The binder, a nanobody, covers a helical surface of ribosome-binding factor A from an unclassified Ignavibacteriota bacterium, where hydrophobic side chains lie among polar and charged ones. Every structure here is a computer model, and every effect on binding is predicted from such models, not measured.

Target, possibly one domain of the protein: MSLRTEKVGSLIKEIIAKPISDLAIQAKAGMATVTSVVIAPDLQLAKVNVSCFAGRTKPEDFIKFLDSNKFIIKDVIAKEARLRFIPEIKFYLDDTLDQMDKIQDILDKNKSK

Starting binder: QVQLQESGGGLVQAGDSLRLSCTTSGSPFKFFSMGWFRQAPGEEREFGASITNIGTTNYADSVKGRFTISRDNAKNTVYLQMNSLKAEDTAVYYCAATLSLGDVRESKYLYWGQGTQVTVSS

In silico complex, binder last:
């Protein structure tokens, strides 16, 4: 990742953190955190990873909601970032801890055999 | 896109009542907090009232007790009932939408209507 893409990713992360948290509360998805924003090398795509906790709405459904309404997040970025080009946005569920738990479970089962 | 359209403004006499409406097109209205702001000639735009998506309201001191904000999510509409109008209420009234909960700061509002004129004669 270049210094430029890293700076743009950090700026977008800072800008969208509160709007996404507010949307999560209003969508009853609980506490949502933007865990990372990864900008493609050509600056045309931003991959936004989001984790959710303690909501009534399933995290996967909140990600679908974000994708269906991503124009709102792009409008926030356009208002605040003063970027010449606003990248396309794709939202992903951050399930890193769940994946590590699955790997550990597999390792534990193999050890008992 | 979210678009907001105000209606219901006009010329009334002091002491009269008036109801403003703001219809929203575009999803997702039910996830926005809505606000009414107003701007008198030669003055800065000021907060009037706000309502969250779950119905929690907030009012500027100058209108508290006289104005009532409400919303109808089925009609994508927010209302401002203005009672006991005074000449000082003369202004352009703006409808606005925010993702923030109950914010009085206009800088937090993402989408704005064109405004509707309310004129209160004595």
């Amino acid at each position: 990742m270049s210094l430029r893409t890293e700076k743009v990713g950090s700026l977008i992360k800072e800008i969208i953190a509160k709007p996404i948290s507010d949307l999560a509360i209003q969508a009853k998805a609980g506490m949502a955190t933007v865990t990372s924003v990864v900008i493609a090398p050509d600056l045309q795509l931003a991959k936004v990873n989001v984790s959710c906790f303690a909501g009534r709405t399933k995290p996967e459904d909140f990600i679908k909601f974000l994708d269906s309404n991503k124009f709102i997040i792009k409008d926030v970025i356009a208002k605040e970032a003063r970027l010449r080009f606003i990248p396309e946005i794709k939202f992903y569920l951050d399930d890193t801890l769940d994946q590590m738990d699955k790997i550990q479970d597999i390792l534990d089962k193999n050890k008992s055999k | 896109q979210v678009q907001l359209q105000e209606s219901g403004g006009g010329l009334v006499q002091a002491g009269d009542s008036l109801r403003l409406s703001c219809t929203t097109s575009g999803s997702p209205f039910k996830f926005f907090s809505m606000g009414w702001f107003r701007q008198a000639p030669g003055e800065e735009r000021e907060f009037g009232a706000s309502i969250t998506n779950i119905g929690t309201t907030n009012y500027a001191d100058s209108v508290k007790g006289r104005f009532t904000i409400s919303r109808d999510n089925a009609k994508n509409t927010v209302y401002l009932q203005m009672n006991s109008l005074k000449a000082e209420d003369t202004a352009v009234y703006y409808c606005a939408a925010t993702l923030s909960l109950g914010d009085v700061r206009e800088s937090k509002y993402l989408y704005w209507g064109q405004g509707t004129q309310v004129t209160v004669s004595s």

Numbering runs sequentially along each chain, not by an antibody scheme. At the start, the binder's CDR1 lies against target Q26, A27, F65 and I72, and CDR2 touches Q26. CDR3 stretches from target P19, L23 and Q26 to D75 and V76, while framework residue V2 meets target F71.

## Candidate 1: position 109

Y to Q at position 109, in CDR3, is predicted to weaken binding. The tyrosine only grazes target K79, and with glutamine the model finds no reliable placement for the binder. So light a contact does not explain the loss, though the ring may help shape the loop. Y109 stays.

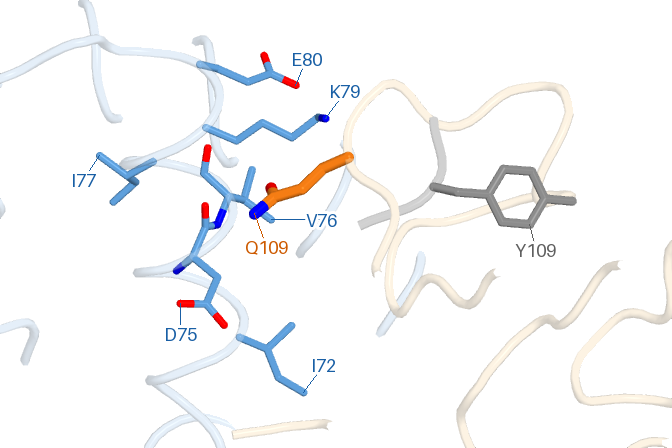
Y to Q at position 109, laid onto the earlier pose near target D75, V76 and K79, with the old side chain gray, the new one orange and target residues blue. These views use one predicted model apiece and draw its polar contacts as dashes; the discussion ignores those that don't recur across predictions.

## Candidate 2: position 99

With L to I at position 99, in CDR3, the binder is predicted to bind more tightly. Both residues sit against target P19, L23 and I72, so isoleucine's earlier branch may simply fit this hydrophobic patch better. Binder L101 gains contact with target I25, although this model lacks position 99's backbone hydrogen bond to target Q26 and binder L110's contact with D75. This becomes the best design so far.

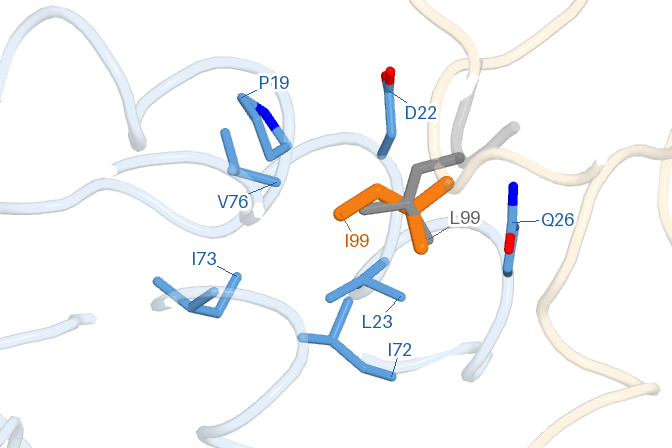
L to I at position 99, with target P19, L23, Q26 and I72.

## Candidate 3: position 101

L to P at position 101, in CDR3, is predicted to leave binding about the same. Leucine lies against target D22, I25 and Q26, whereas proline keeps only D22, and binder P28 loses contact with target I72. The contacts do not explain why this costs so little. The change is not kept.

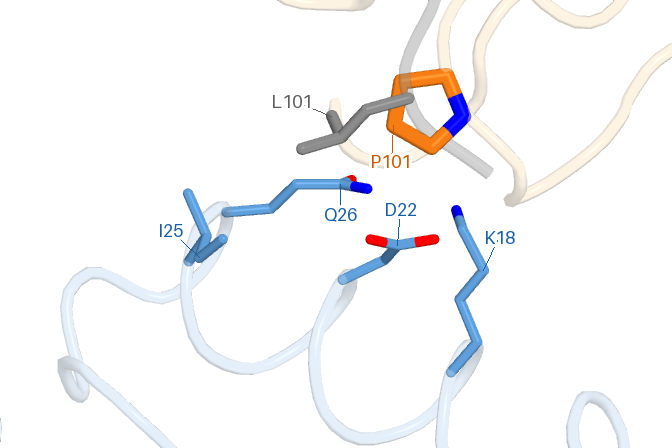
L to P at position 101, with target D22, I25 and Q26.

## Candidate 4: position 32

F to Y at position 32, in CDR1, is predicted to destabilize the complex greatly. Phenylalanine rests on target I72, and tyrosine leaves the binding pose uncertain. The only addition is a hydroxyl, which suggests a site with little spare room or no partner for a polar group. F32 is retained.

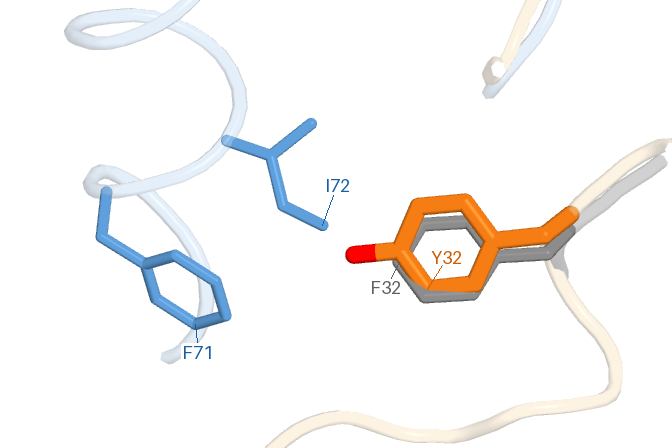
F to Y at position 32, beside target F71 and I72.

## Candidate 5: positions 101 and 106

Together, L to I at position 101 and E to V at position 106, both in CDR3, are predicted to strengthen binding. Isoleucine touches the same target D22, I25 and Q26 as leucine, and neither residue at 106 makes a lasting target contact. Binder F31 gains a backbone hydrogen bond to target Q26, perhaps through a small shift in how the loops sit. Neither change can be credited alone, and both are carried forward.

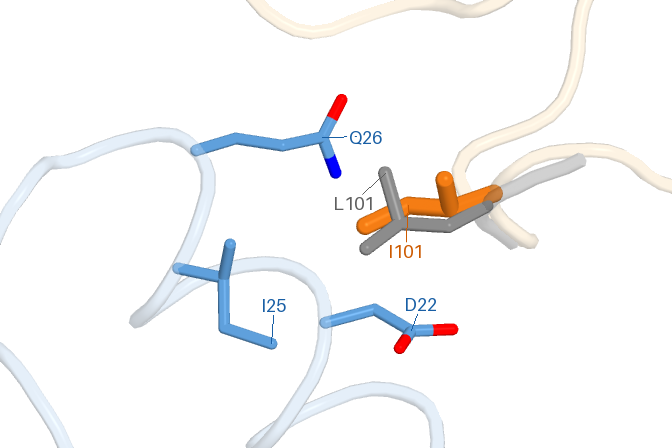
L to I at position 101, with target D22, I25 and Q26.

## Candidate 6: positions 99 and 111

The candidate with I to Y at position 99 and Y to D at position 111, both in CDR3, is predicted to bind far worse. Beforehand, I99 covers target P19, L23 and I72, with its backbone bond to Q26 present again, and Y111 lies against and hydrogen bonds to target D75. Afterward, no dependable pose emerges. Tyrosine may crowd the hydrophobic patch, aspartate may repel D75, or both. Neither change is kept.

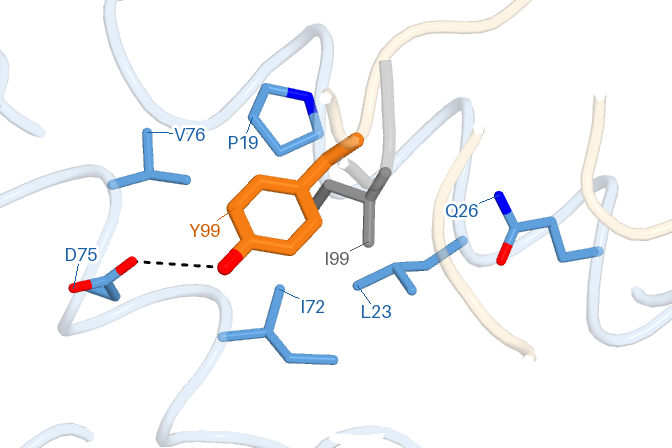
I to Y at position 99, with target P19, L23, I72 and V76.

## Candidate 7: positions 32 and 101

F to L at position 32, in CDR1, with I to L at position 101, in CDR3, is predicted to bind more weakly. Binder L32 gives up the ring's contact with target I72 and just brushes Q26. L101 keeps isoleucine's partners, but binder F31 loses its backbone bond to target Q26. Lost hydrophobic packing is a plausible cause, though the reversal at 101 may contribute. F32 and I101 stay.

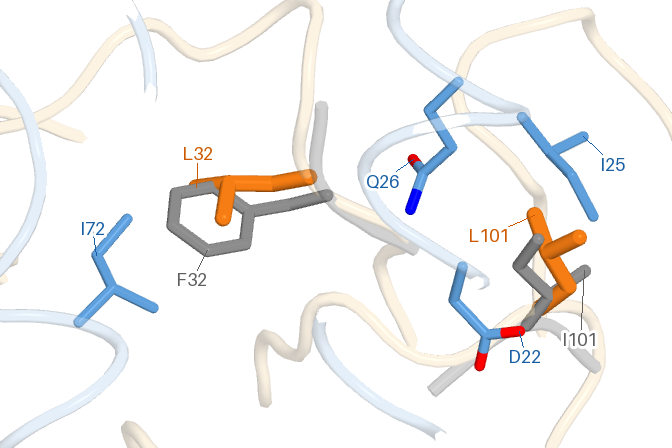
F to L at position 32 and I to L at position 101, with target D22, I25, Q26 and I72.

## Candidate 8: position 31

F to V at position 31, in CDR1, is predicted to stabilize the complex. Phenylalanine touches target Q26, A27 and F65. Valine keeps Q26, F65 and the backbone hydrogen bond, and in this model reaches L23 in place of A27. In CDR2, binder N53 gains a hydrogen bond to the backbone of target Q26. The smaller side chain may let both loops settle closer. V31 joins the best design so far.

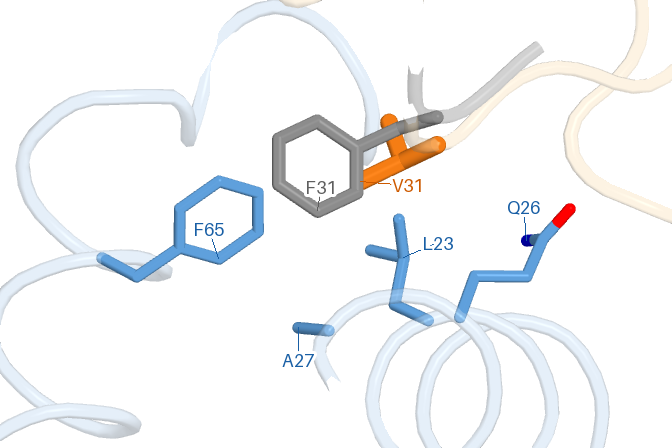
F to V at position 31, with target L23, Q26, A27 and F65.

## Candidate 9: positions 28 and 100

Combining P to K at position 28, in CDR1, with S to F at position 100, in CDR3, is predicted to weaken binding sharply. Proline nestles against target F65, N69 and I72. Lysine leaves F65 and I72, touches N69 and F71, and hydrogen bonds to N69 and the S68 backbone. Where serine skims target K18 and D22, phenylalanine presses on K18, P19 and V76.

Meanwhile, binder V31 loses target L23 and binder N53 loses its bond to Q26. The new contacts seem to come at the expense of a better existing fit, and both changes are dropped.

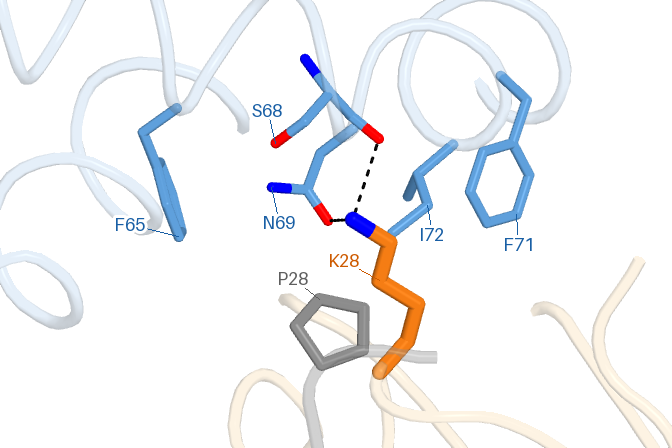
P to K at position 28, with target F65, S68, N69, F71 and I72.

## Candidate 10: positions 27 and 104

With S to L at position 27, in CDR1, and V to T at position 104, in CDR3, the design is predicted to bind better. Leucine lightly touches target F71, where serine has no stable contact, and position 104 has none before or after. A little hydrophobic cover for F71 may help, as may a more polar residue away from the interface, but the contacts do not settle the cause. Both changes are carried forward.

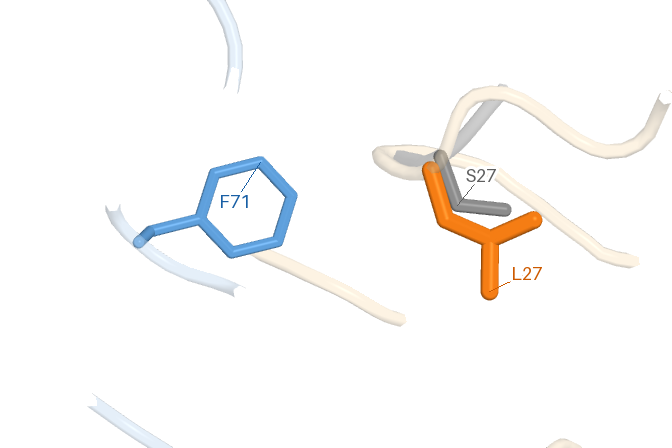
S to L at position 27, beside target F71.

## Candidate 11: position 28

On its own, P to M at position 28 is predicted to destabilize the complex substantially. Methionine keeps target F65 but loses N69 and I72. Binder V31 loses target L23 and A27, both of which it touches in the best design so far, and binder N53 loses its bond to Q26. The similar losses with lysine suggest that proline's compact, rigid ring positions CDR1 for its neighbours. P28 stays.

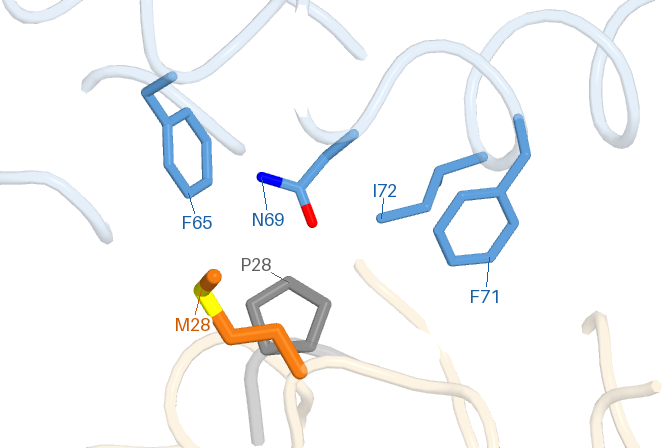
P to M at position 28, with target F65, N69 and I72.

## Candidate 12: position 32

F to R at position 32 is predicted to make the binder bind much more weakly. The ring that rests on target I72 is gone, and the model cannot place the binder with confidence. A long, charged side chain probably suits this nonpolar contact poorly. The change is discarded.

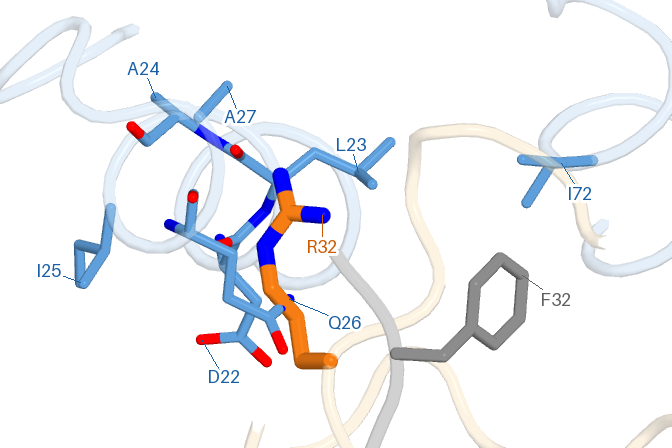
F to R at position 32, laid onto the earlier pose near target L23, Q26 and I72.

## Candidate 13: position 99

I to H at position 99 is predicted to weaken binding severely. Isoleucine's fit against target P19, L23 and I72 gives way to an uncertain pose. Like tyrosine, histidine brings a flat ring with polar atoms to a patch that appears to prefer branched hydrocarbon. I99 is retained.

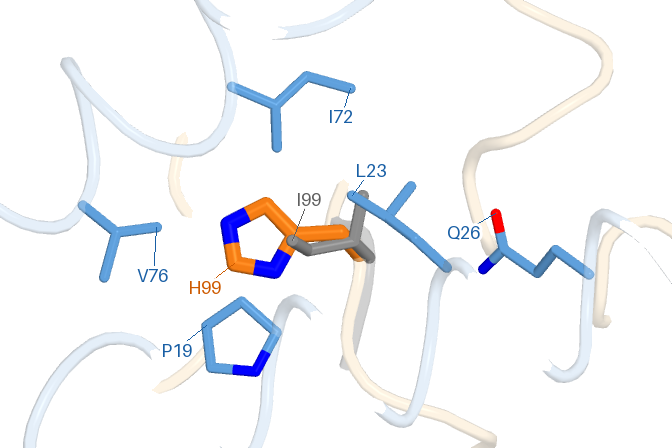
I to H at position 99, with target P19, L23, Q26 and I72.

## Candidate 14: positions 26 and 100

A candidate carrying G to M at position 26, in CDR1, and S to N at position 100, in CDR3, is predicted to bind far worse. Methionine, like glycine, only grazes target F71. Asparagine keeps serine's faint contact with target D22 and loses the one with K18. These small differences do not account for so large a loss, and neither change is kept.

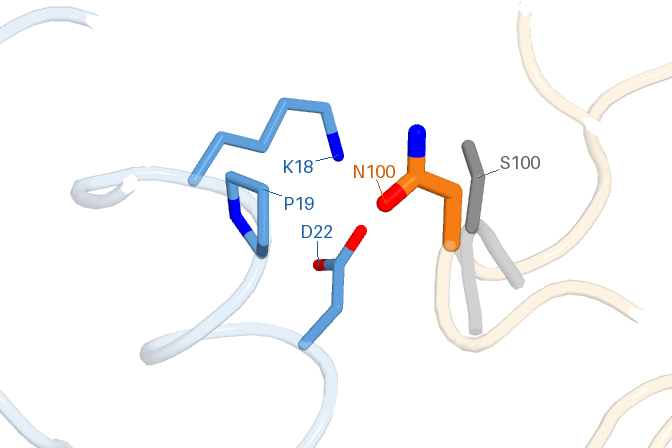
S to N at position 100, with target K18, P19 and D22.

## Candidate 15: positions 32 and 107

F to L at position 32, paired with S to F at position 107 in CDR3, is predicted to destabilize the complex greatly. Beforehand, binder F32 sits on target I72 and S107 brushes target K79. Afterward, no trustworthy pose is found. Leucine again removes the ring at 32, and new bulk near K79 may add to the loss, but the effects cannot be separated. Both changes are set aside.

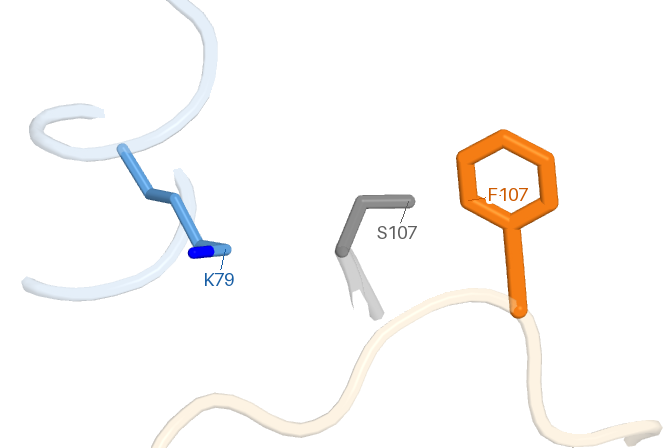
S to F at position 107, laid onto the earlier pose near target K79.

## Candidate 16: position 26

G to F at position 26 is predicted to make little difference to binding. Both residues make only glancing contact with target F71, so the ring probably adds no useful packing. This tolerance of bulk hints that asparagine at 100 is the costlier change in candidate 14, without proving it. Binder G26 stays.

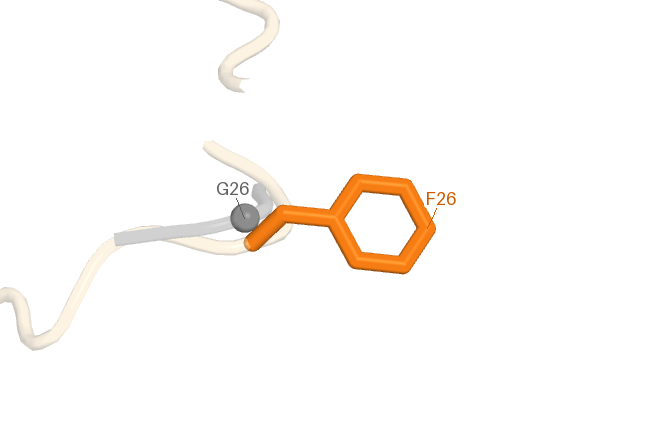
G to F at position 26, with no target residue close enough to be drawn.

## The best design and what the target favors

Candidate 10 is the best design overall and is predicted to bind far more tightly than the start, with a confidently modelled interface. It carries L27, V31, I99, I101, T104 and V106.

Final binder: QVQLQESGGGLVQAGDSLRLSCTTSGLPFKVFSMGWFRQAPGEEREFGASITNIGTTNYADSVKGRFTISRDNAKNTVYLQMNSLKAEDTAVYYCAATISIGDTRVSKYLYWGQGTQVTVSS

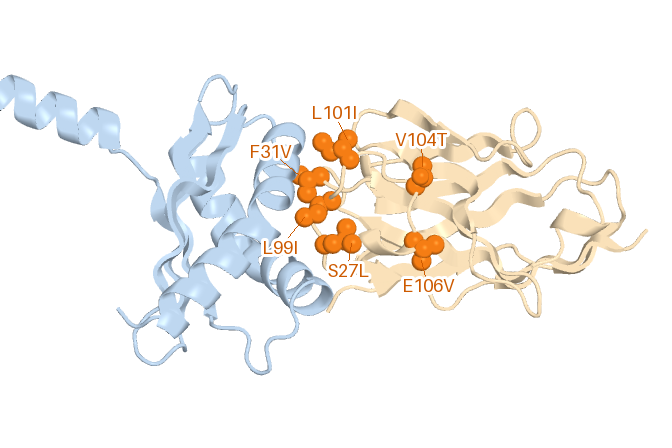
The whole final complex, with the target pale blue, the binder pale orange and side chains that differ from the start as orange spheres.

The predictions favor closely fitting nonpolar side chains at the centre of this interface: binder I99 on target P19, L23 and I72, V31 on L23, A27 and F65, P28 on F65, N69 and I72, and F32 on I72. Target Q26 is the polar anchor, hydrogen bonding to the backbones of binder V31 and I99 and, through its own backbone, to N53. Binder I101 lies against target D22, I25 and Q26, though that position appears more forgiving.

Along the edge, binder V2 meets target F71, L110 covers V76, Y111 hydrogen bonds to D75, and K108 forms a salt bridge with E80. None of these four is varied alone, so their individual worth is untested.

The predictions argue against polar rings at binder position 99 and against replacing P28, F32 or Y109. Larger residues at 100 and 107 and aspartate at 111 also fare poorly, though only in paired changes. Above all, they favor refining the hydrophobic fit while preserving the hydrogen bonds around target Q26, over adding bulk to reach new contacts.